Interviewer: What is the target, and what does the binder look like at the start?

Designer: The target is a type VII secretion effector of the TIGR04197 family, from Bacillaceae, and the sequence may be only one domain of it. Type VII systems export proteins from bacteria, many of them small and helical. The binder is a minibinder of 80 residues.

Interviewer: Here are the two sequences.
Target: MGQFQSNFQTAKQIATQMGNAGDTIQNATNHSIKKATRTTLSVNSKAQEANQQAVNNIHSVAQEFERMDHELHNTFR
Starting binder: HLSRRERLDIKEANLAEQDVNISEFEEAAARLKAEIDDDPDDDDSDDKKKLLKFAISNLKLNKKGSKIAKKWVKDLRKAL

Modelled complex:
């Protein structure tokens, strides 16, 4: 119980931090200017791809903890 | 349809893909750093440095998230 709640809370914190980081990079890329270069656009694109994968994976593993908790309750009934 | 072991195998594959995405993000950040170093008098140099700082911070967060997710999958396999 405590481990499942802690992991779910951690996943929410990481997802929030990834979202904030992605927004910051997007805003810096948009504010950067007079001439979007291939390099600056690539950093933004790769950051968004990496952040989205990280969020999906952390949520997917957190869901597996939740599923395991559900299976344990059904097993004991 | 899938067993718990099969679901964990898929999650590990997705975590390996995440590591590839992290490496590609690192490569993009490295190219930006090289661009800054090659033209320090660029009108956009300060903005590029700020973007690089955010990218480095975001990469650290990605690596932390990958490490945590891998530990959680390891913990879940122990429960099989």
């Amino acid at each position: 119980m405590g481990q499942f709640q802690s992991n779910f809370q951690t996943a929410k914190q990481i997802a929030t931090q990834m979202g904030n980081a992605g927004d910051t990079i997007q805003n810096a890329t948009n504010h950067s200017i007079k001439k979007a270069t291939r390099t600056t656009l690539s950093v933004n694109s790769k950051a968004q791809e990496a952040n989205q994968q990280a969020v999906n994976n952390i949520h997917s593993v957190a869901q597996e903890f939740e599923r395991m908790d559900h299976e344990l309750h059904n097993t004991f009934r | 349809h899938l067993s718990r072991r099969e679901r964990l195998d898929i999650k590990e594959a997705n975590l390996a893909e995440q590591d590839v995405n992290i490496s590609e993000f690192e490569e993009a950040a490295a190219r930006l750093k090289a661009e800054i170093d090659d033209d320090p008098d660029d009108d956009d140099s300060d903005d590029k440095k700020k973007l690089l700082k955010f990218a480095i911070s975001n990469l650290k967060l990605n690596k932390k998230g990958s490490k945590i997710a891998k530990k959680w999958v390891k913990d879940l396999r122990k429960a099989l």
Where do they meet?

Designer: On the target, the site is mostly helical, with a short loop around Ile33 to Thr37. The binder lays two helices on it. Its first helix runs along the target stretch from Thr39 to Glu71, a surface rich in charged and polar residues. Its second helix covers much of the stretch from Phe4 to Thr40, where there are more greasy residues, and also reaches Val61, Phe65 and Met68. All of this, contacts and binding calls alike, comes from structure prediction; none of it has been measured. The starting design is the first reference.

Interviewer: The first step is K11Q, in the binder's first helix. What does the lysine do?

Designer: Lys11 hydrogen-bonds to the target's Ser60 and packs against Ser60, Val61 and Glu64. With glutamine, predicted binding is unchanged, so the reference stays. Gln11 keeps the contacts with Ser60 and Val61 but loses Glu64. Probably a neutral polar side chain serves well enough beside Ser60.

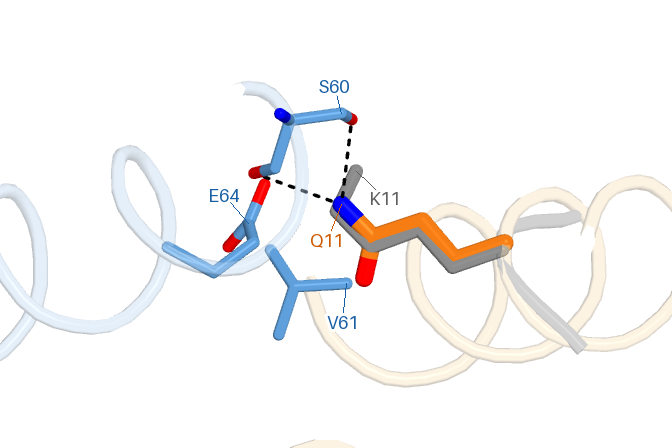
Close-up of K11Q, with the old side chain in gray, the new one in orange and the target's Ser60, Val61 and Glu64 in blue. The close-ups each come from a single predicted structure, whose polar contacts are dashed; the description keeps to bonds found in a majority of the models.

Interviewer: Next is F54L, in the second helix.

Designer: Phe54 packs on the target's Thr24 and Ala28. The leucine design scores above the reference and replaces it. Leu54 sits on Thr24 and Ile25 instead, and the binder's Asp44 gains contacts with the target's Lys34. A likely reason is that a smaller, flexible aliphatic side chain suits this patch better than a bulky ring.

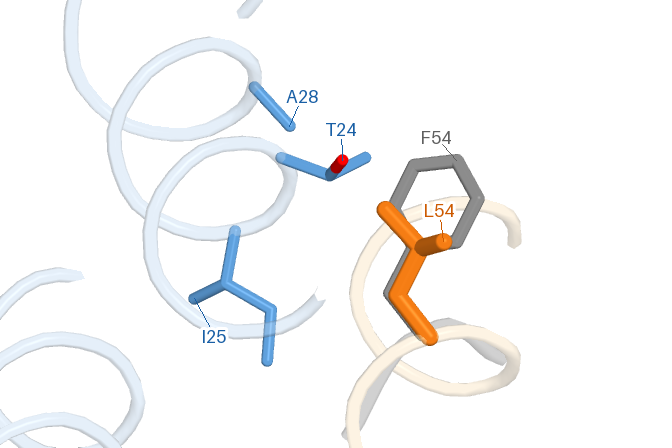
Close-up of F54L with the target's Thr24, Ile25 and Ala28.

Interviewer: Then A29Y. Is Ala29 part of the interface?

Designer: Only at its edge, where it grazes the target's Val43. The tyrosine makes no difference to predicted binding, and the reference carries on without it. Tyr29 also does no more than graze Val43, so the added bulk probably finds little to hold.

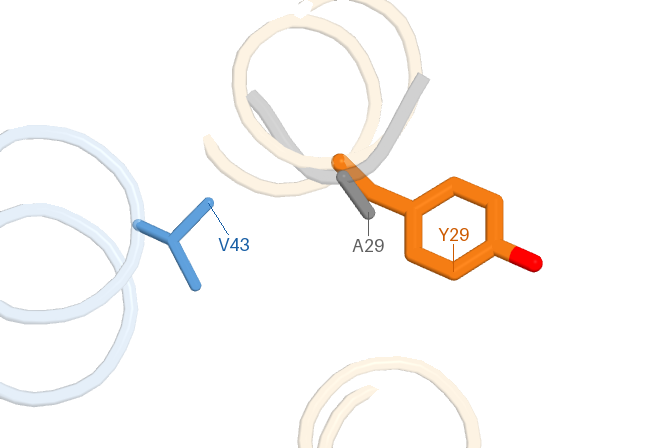
Close-up of A29Y with the target's Val43.

Interviewer: The next edit is E17W, also in the first helix.

Designer: Glu17 is another marginal residue, just within reach of the target's Gln53. Tryptophan is predicted to destabilize the complex, so the edit is dropped. Trp17 gets no firmer hold on Gln53. Some contacts shift in the second helix, but they don't clearly explain the loss.

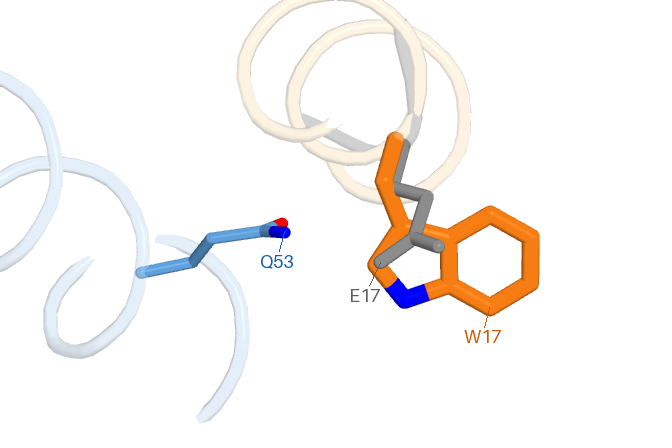
Close-up of E17W with the target's Gln53.

Interviewer: Now a double edit, L15Q + E17L. It takes a greasy residue out at 15 and puts one in at 17.

Designer: In the reference, Leu15 packs on the target's Asn57, while Glu17 only skims Gln53. Predicted binding is much reduced, and the reference holds. Gln15 has no lasting contact with the target. Leu17 takes over Asn57 and adds Val61, while the salt bridges from the binder's Arg4 and Arg7 to Glu71 and Glu64 disappear. Losing those charge pairs may be much of the cost, though the two edits can't be separated here.

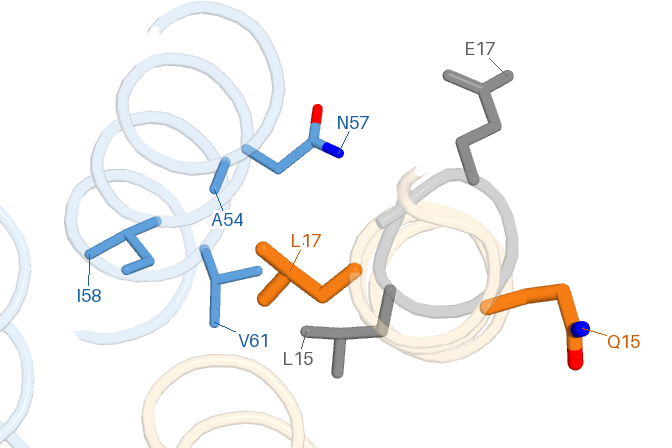
Close-up of L15Q + E17L, the old binder laid onto the new pose, with the target's Ala54, Asn57, Ile58 and Val61.

Interviewer: Another pair follows, N62S + W72A. The tryptophan looks like a major contact.

Designer: It has a wide footprint: Trp72 hydrogen-bonds to the target's Asn7 and packs on Asn7, Thr10, Ala11, Ile58, Val61 and Phe65. Asn62 packs on Met18 and Ala50 and hydrogen-bonds to Asn51. Even so, the double edit scores level with the reference, which is kept. Ser62 and Ala72 hardly touch the target, but the binder's Lys64 now reaches Ile14 and Ile68 reaches Ala11. Those new contacts may make up for the lost ones.

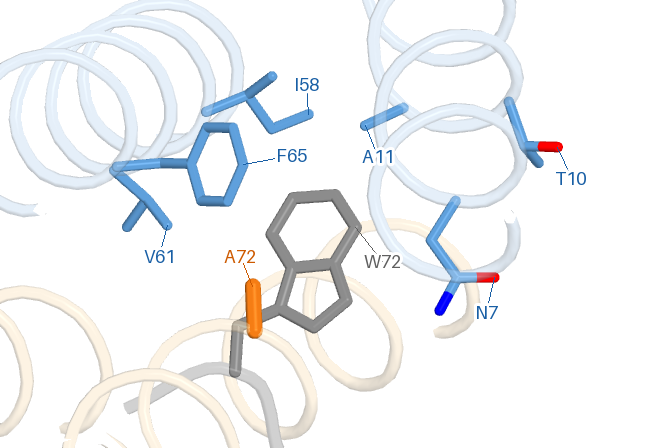
Close-up of W72A with the target's Asn7, Thr10, Ala11, Ile58, Val61 and Phe65.

Interviewer: Position 72 comes up again in D44L + W72I. What is Asp44 doing?

Designer: It packs on the target's Ile33 and Lys34, and its side chain hydrogen-bonds to the backbone of Lys34 and Lys35. Trp72 is as before. This pair scores below the reference and goes no further. Leu44 keeps only packing on Lys35, and Ile72 covers Asn7, Phe8 and Val61. Leucine can't make Asp44's hydrogen bonds, which may account for part of the drop, but the pair doesn't show which edit matters more.

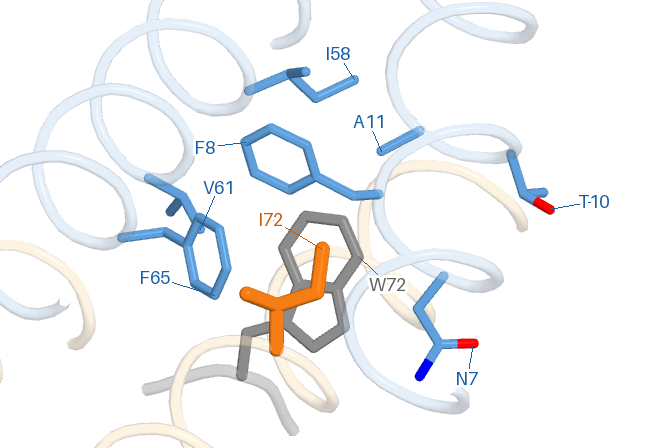
Close-up of W72I with the target's Asn7, Phe8, Thr10, Ala11, Ile58, Val61 and Phe65.

Interviewer: The next step is A29F + L76G.

Designer: Ala29 still only grazes Val43. Leu76, near the end of the second helix, packs on the target's Glu64, Phe65 and Met68. The double edit is predicted to weaken binding, and the reference stays in place. Phe29 gains nothing firm, and Gly76 is left with faint contact to Phe65 and Met68. The lost greasy side chain at 76 is the likelier cause, since tyrosine at 29 is neutral, but no step tests L76G alone.

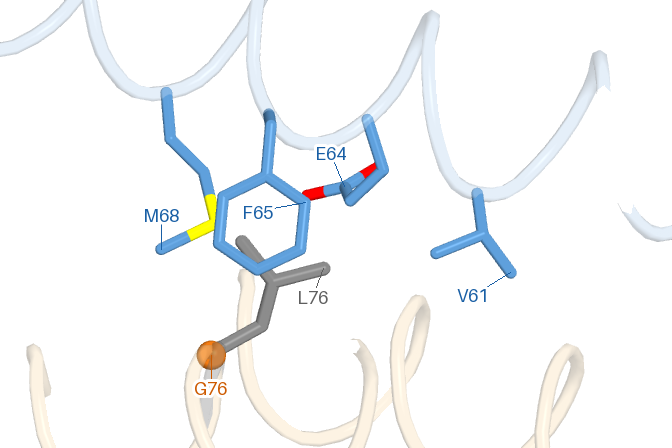
Close-up of L76G with the target's Val61, Glu64, Phe65 and Met68.

Interviewer: R31K + W72N puts a polar residue at 72. What about Arg31?

Designer: Arg31 makes only slight contact with the target's Thr39 and Ser42, whereas Trp72 has its broad footprint. Predicted binding is improved, and this design becomes the new reference. Lys31 still brushes Thr39. Asn72 packs on Asn7 and Phe8, while Lys64 reaches Ile14 and Ile68 reaches Ala11. A small polar side chain may simply sit well beside Asn7, but the gain belongs to the pair.

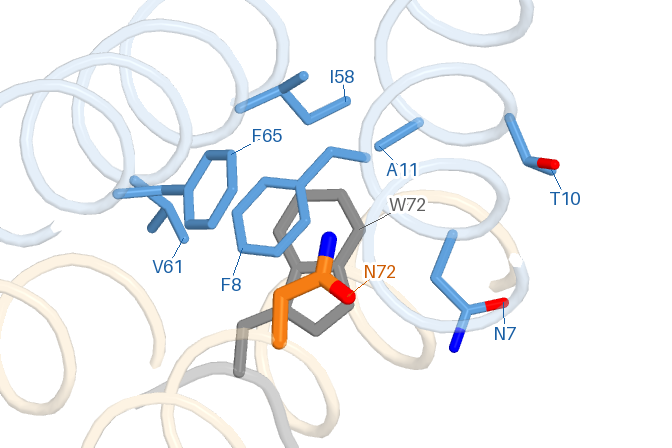
Close-up of W72N with the target's Asn7, Phe8, Thr10, Ala11, Ile58, Val61 and Phe65.

Interviewer: From that reference, K48Y + N58Y brings in two tyrosines.

Designer: Lys48 packs on the target's Thr40. Asn58 packs on Ala21 and Ile25 and hydrogen-bonds to Asn51. The pair scores far below the reference, which remains. Tyr48 actually gains contacts, with Ser32 and the backbone of Lys35. Tyr58 keeps Ala21 and Ile25 but loses the bond to Asn51. That loss, or the ring's bulk, may be to blame, though the edits come together.

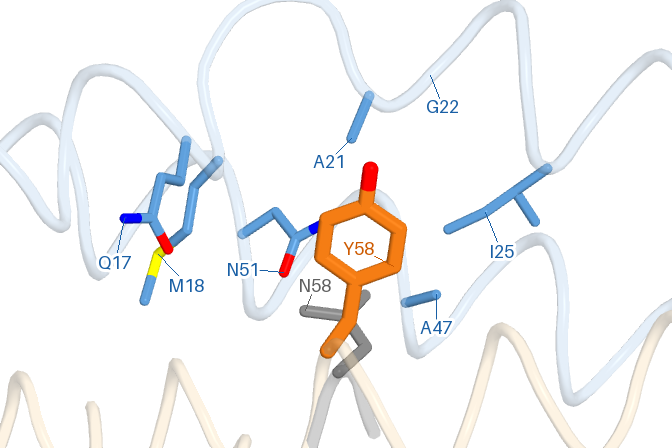
Close-up of N58Y with the target's Gln17, Met18, Ala21, Gly22, Ile25, Ala47 and Asn51.

Interviewer: K11E returns to position 11, this time reversing the charge.

Designer: Lys11 still bonds to Ser60 and packs on Ser60, Val61 and Glu64. With glutamate, binding is predicted to be far weaker, and the edit is not kept. The prediction no longer places the binder with any confidence, so there are no new contacts to read. A negative side chain near the target's Glu64 probably meets repulsion, which the neutral glutamine avoids.

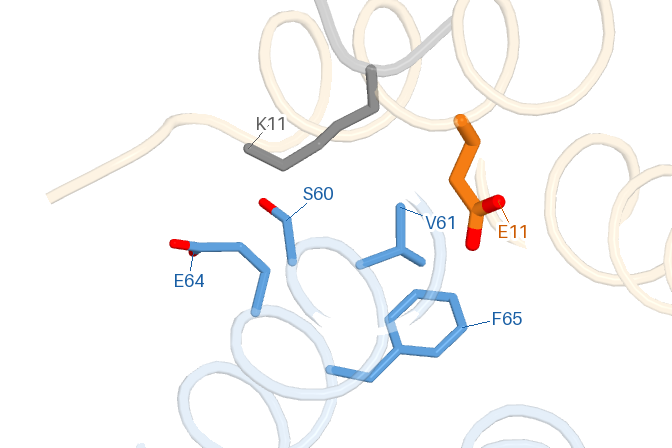
Close-up of K11E with the target's Ser60, Val61, Glu64 and Phe65.

Interviewer: And E24Y?

Designer: Glu24 forms a salt bridge with the target's Lys46 and packs against it, despite having Glu49 nearby. Tyrosine is predicted to destabilize the complex severely, so the reference keeps its glutamate. Tyr24 still packs on Lys46, but it has no charge to pair with the lysine, a likely part of the loss. Asp44 also loses contacts with Ile33 and Lys34.

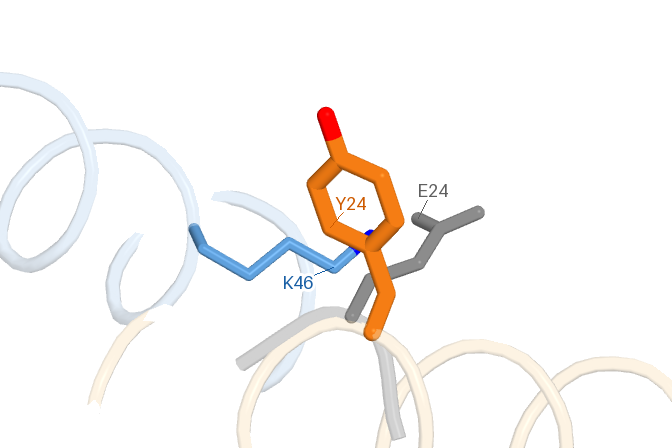
Close-up of E24Y with the target's Lys46.

Interviewer: V73I is a gentler edit, adding just one carbon.

Designer: Val73 packs on the target's Val61. Predicted binding stays where it was, and so does the reference. Ile73 makes the same contact, so either aliphatic side chain seems to fit.

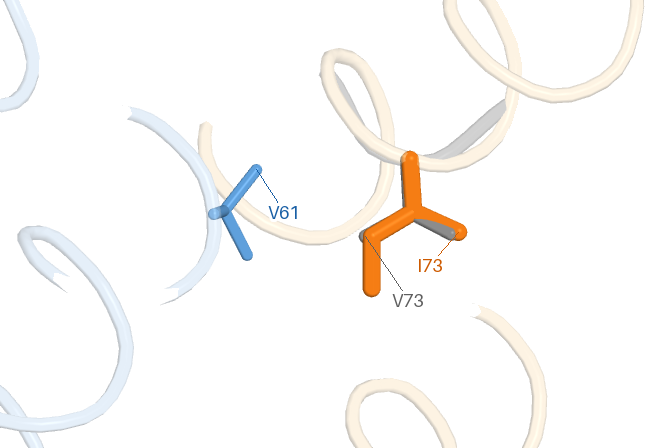
Close-up of V73I with the target's Val61.

Interviewer: N58V changes position 58 by itself.

Designer: Asn58 has the same role as before: packing on Ala21 and Ile25, and a hydrogen bond to Asn51. Valine brings a plain drop in predicted binding and is not adopted. Val58 keeps the packing but can't make the hydrogen bond, which suggests that the bond matters.

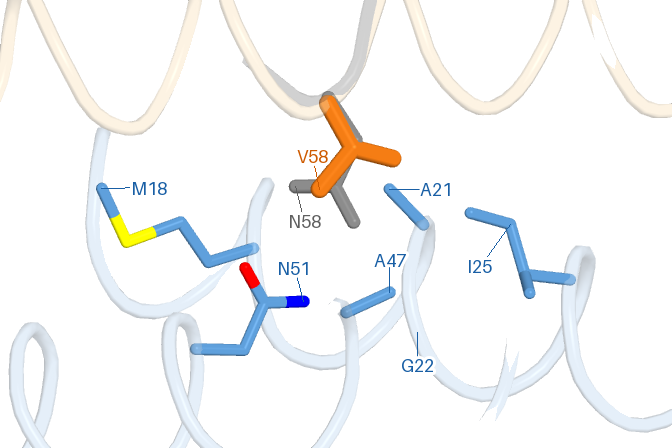
Close-up of N58V with the target's Met18, Ala21, Gly22, Ile25, Ala47 and Asn51.

Interviewer: L15T + D75K joins a position seen earlier with a new one.

Designer: Leu15 packs on the target's Asn57, and Asp75 packs on Phe4. Together the edits score below the reference, which is retained. Thr15 barely reaches Asn57, while Lys75 still packs on Phe4. The shorter, more polar side chain at 15 may be the weak point, but the pair leaves that open.

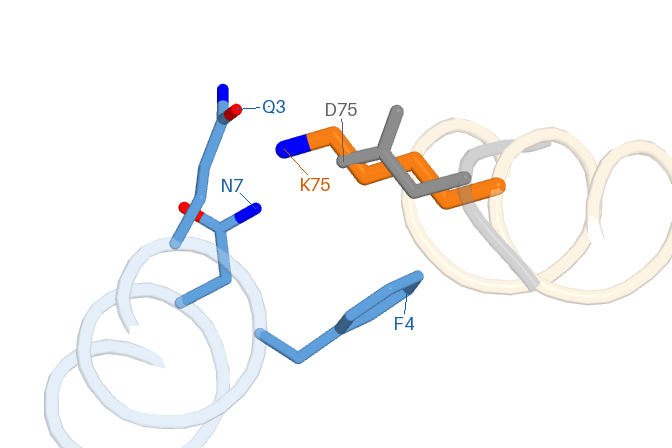
Close-up of D75K with the target's Gln3, Phe4 and Asn7.

Interviewer: What about N14Q?

Designer: Asn14 meets the target's Asn57 through a hydrogen bond from its own backbone. Glutamine leaves predicted binding as it was, and the reference stands. Gln14 keeps that backbone bond, which doesn't depend directly on the side chain, so the tolerance makes sense.

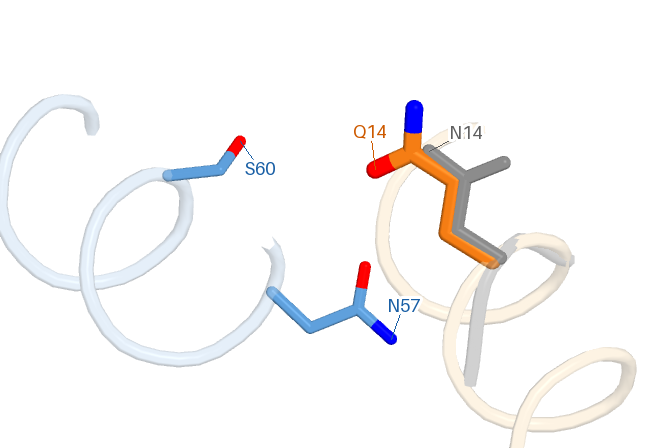
Close-up of N14Q with the target's Asn57 and Ser60.

Interviewer: Which design comes out best overall?

Designer: The one carrying F54L + R31K + W72N, which is predicted to bind far better than the starting design.
Final binder: HLSRRERLDIKEANLAEQDVNISEFEEAAAKLKAEIDDDPDDDDSDDKKKLLKLAISNLKLNKKGSKIAKKNVKDLRKAL

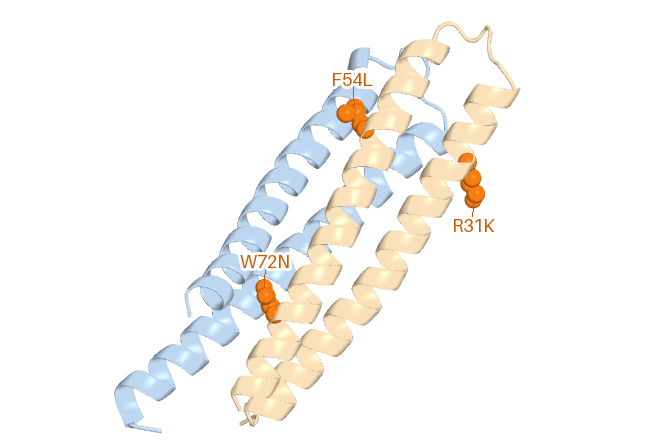
The whole final complex, target in pale blue and binder in pale orange, with the side chains that differ from the start as orange spheres.

Interviewer: So what does this target want from a binder?

Designer: In the first helix, the predictions favor charge that complements the target. Position 24 wants a negative side chain for Lys46. Position 11 takes lysine or glutamine beside Ser60 and Glu64, but not glutamate. Arg4 and Arg7 form salt bridges with Glu71 and Glu64 and look worth keeping, though neither is edited directly. Leucine at 15 seems useful against Asn57, but both of its replacements come in pairs.

In the second helix, leucine beats phenylalanine at 54, over Thr24 and Ile25. Position 58 wants asparagine, which packs on Ala21 and Ile25 and also bonds to Asn51; valine falls short, and tyrosine does badly in a pair. Asp44 by the Lys34 loop and Leu76 by Phe65 and Met68 look valuable, again on paired evidence. Position 72 doesn't need its large tryptophan: alanine and asparagine both do well enough in pairs.

Interviewer: And what should be avoided?

Designer: Negative charge near Glu64, loss of the charge facing Lys46, and bulky aromatics added on the assumption that size brings grip. At 29, tyrosine gains nothing, and at 17 tryptophan costs binding in the predictions. Positions 14 and 73 tolerate the similar residues tried there, so they offer some freedom but no sign of a gain.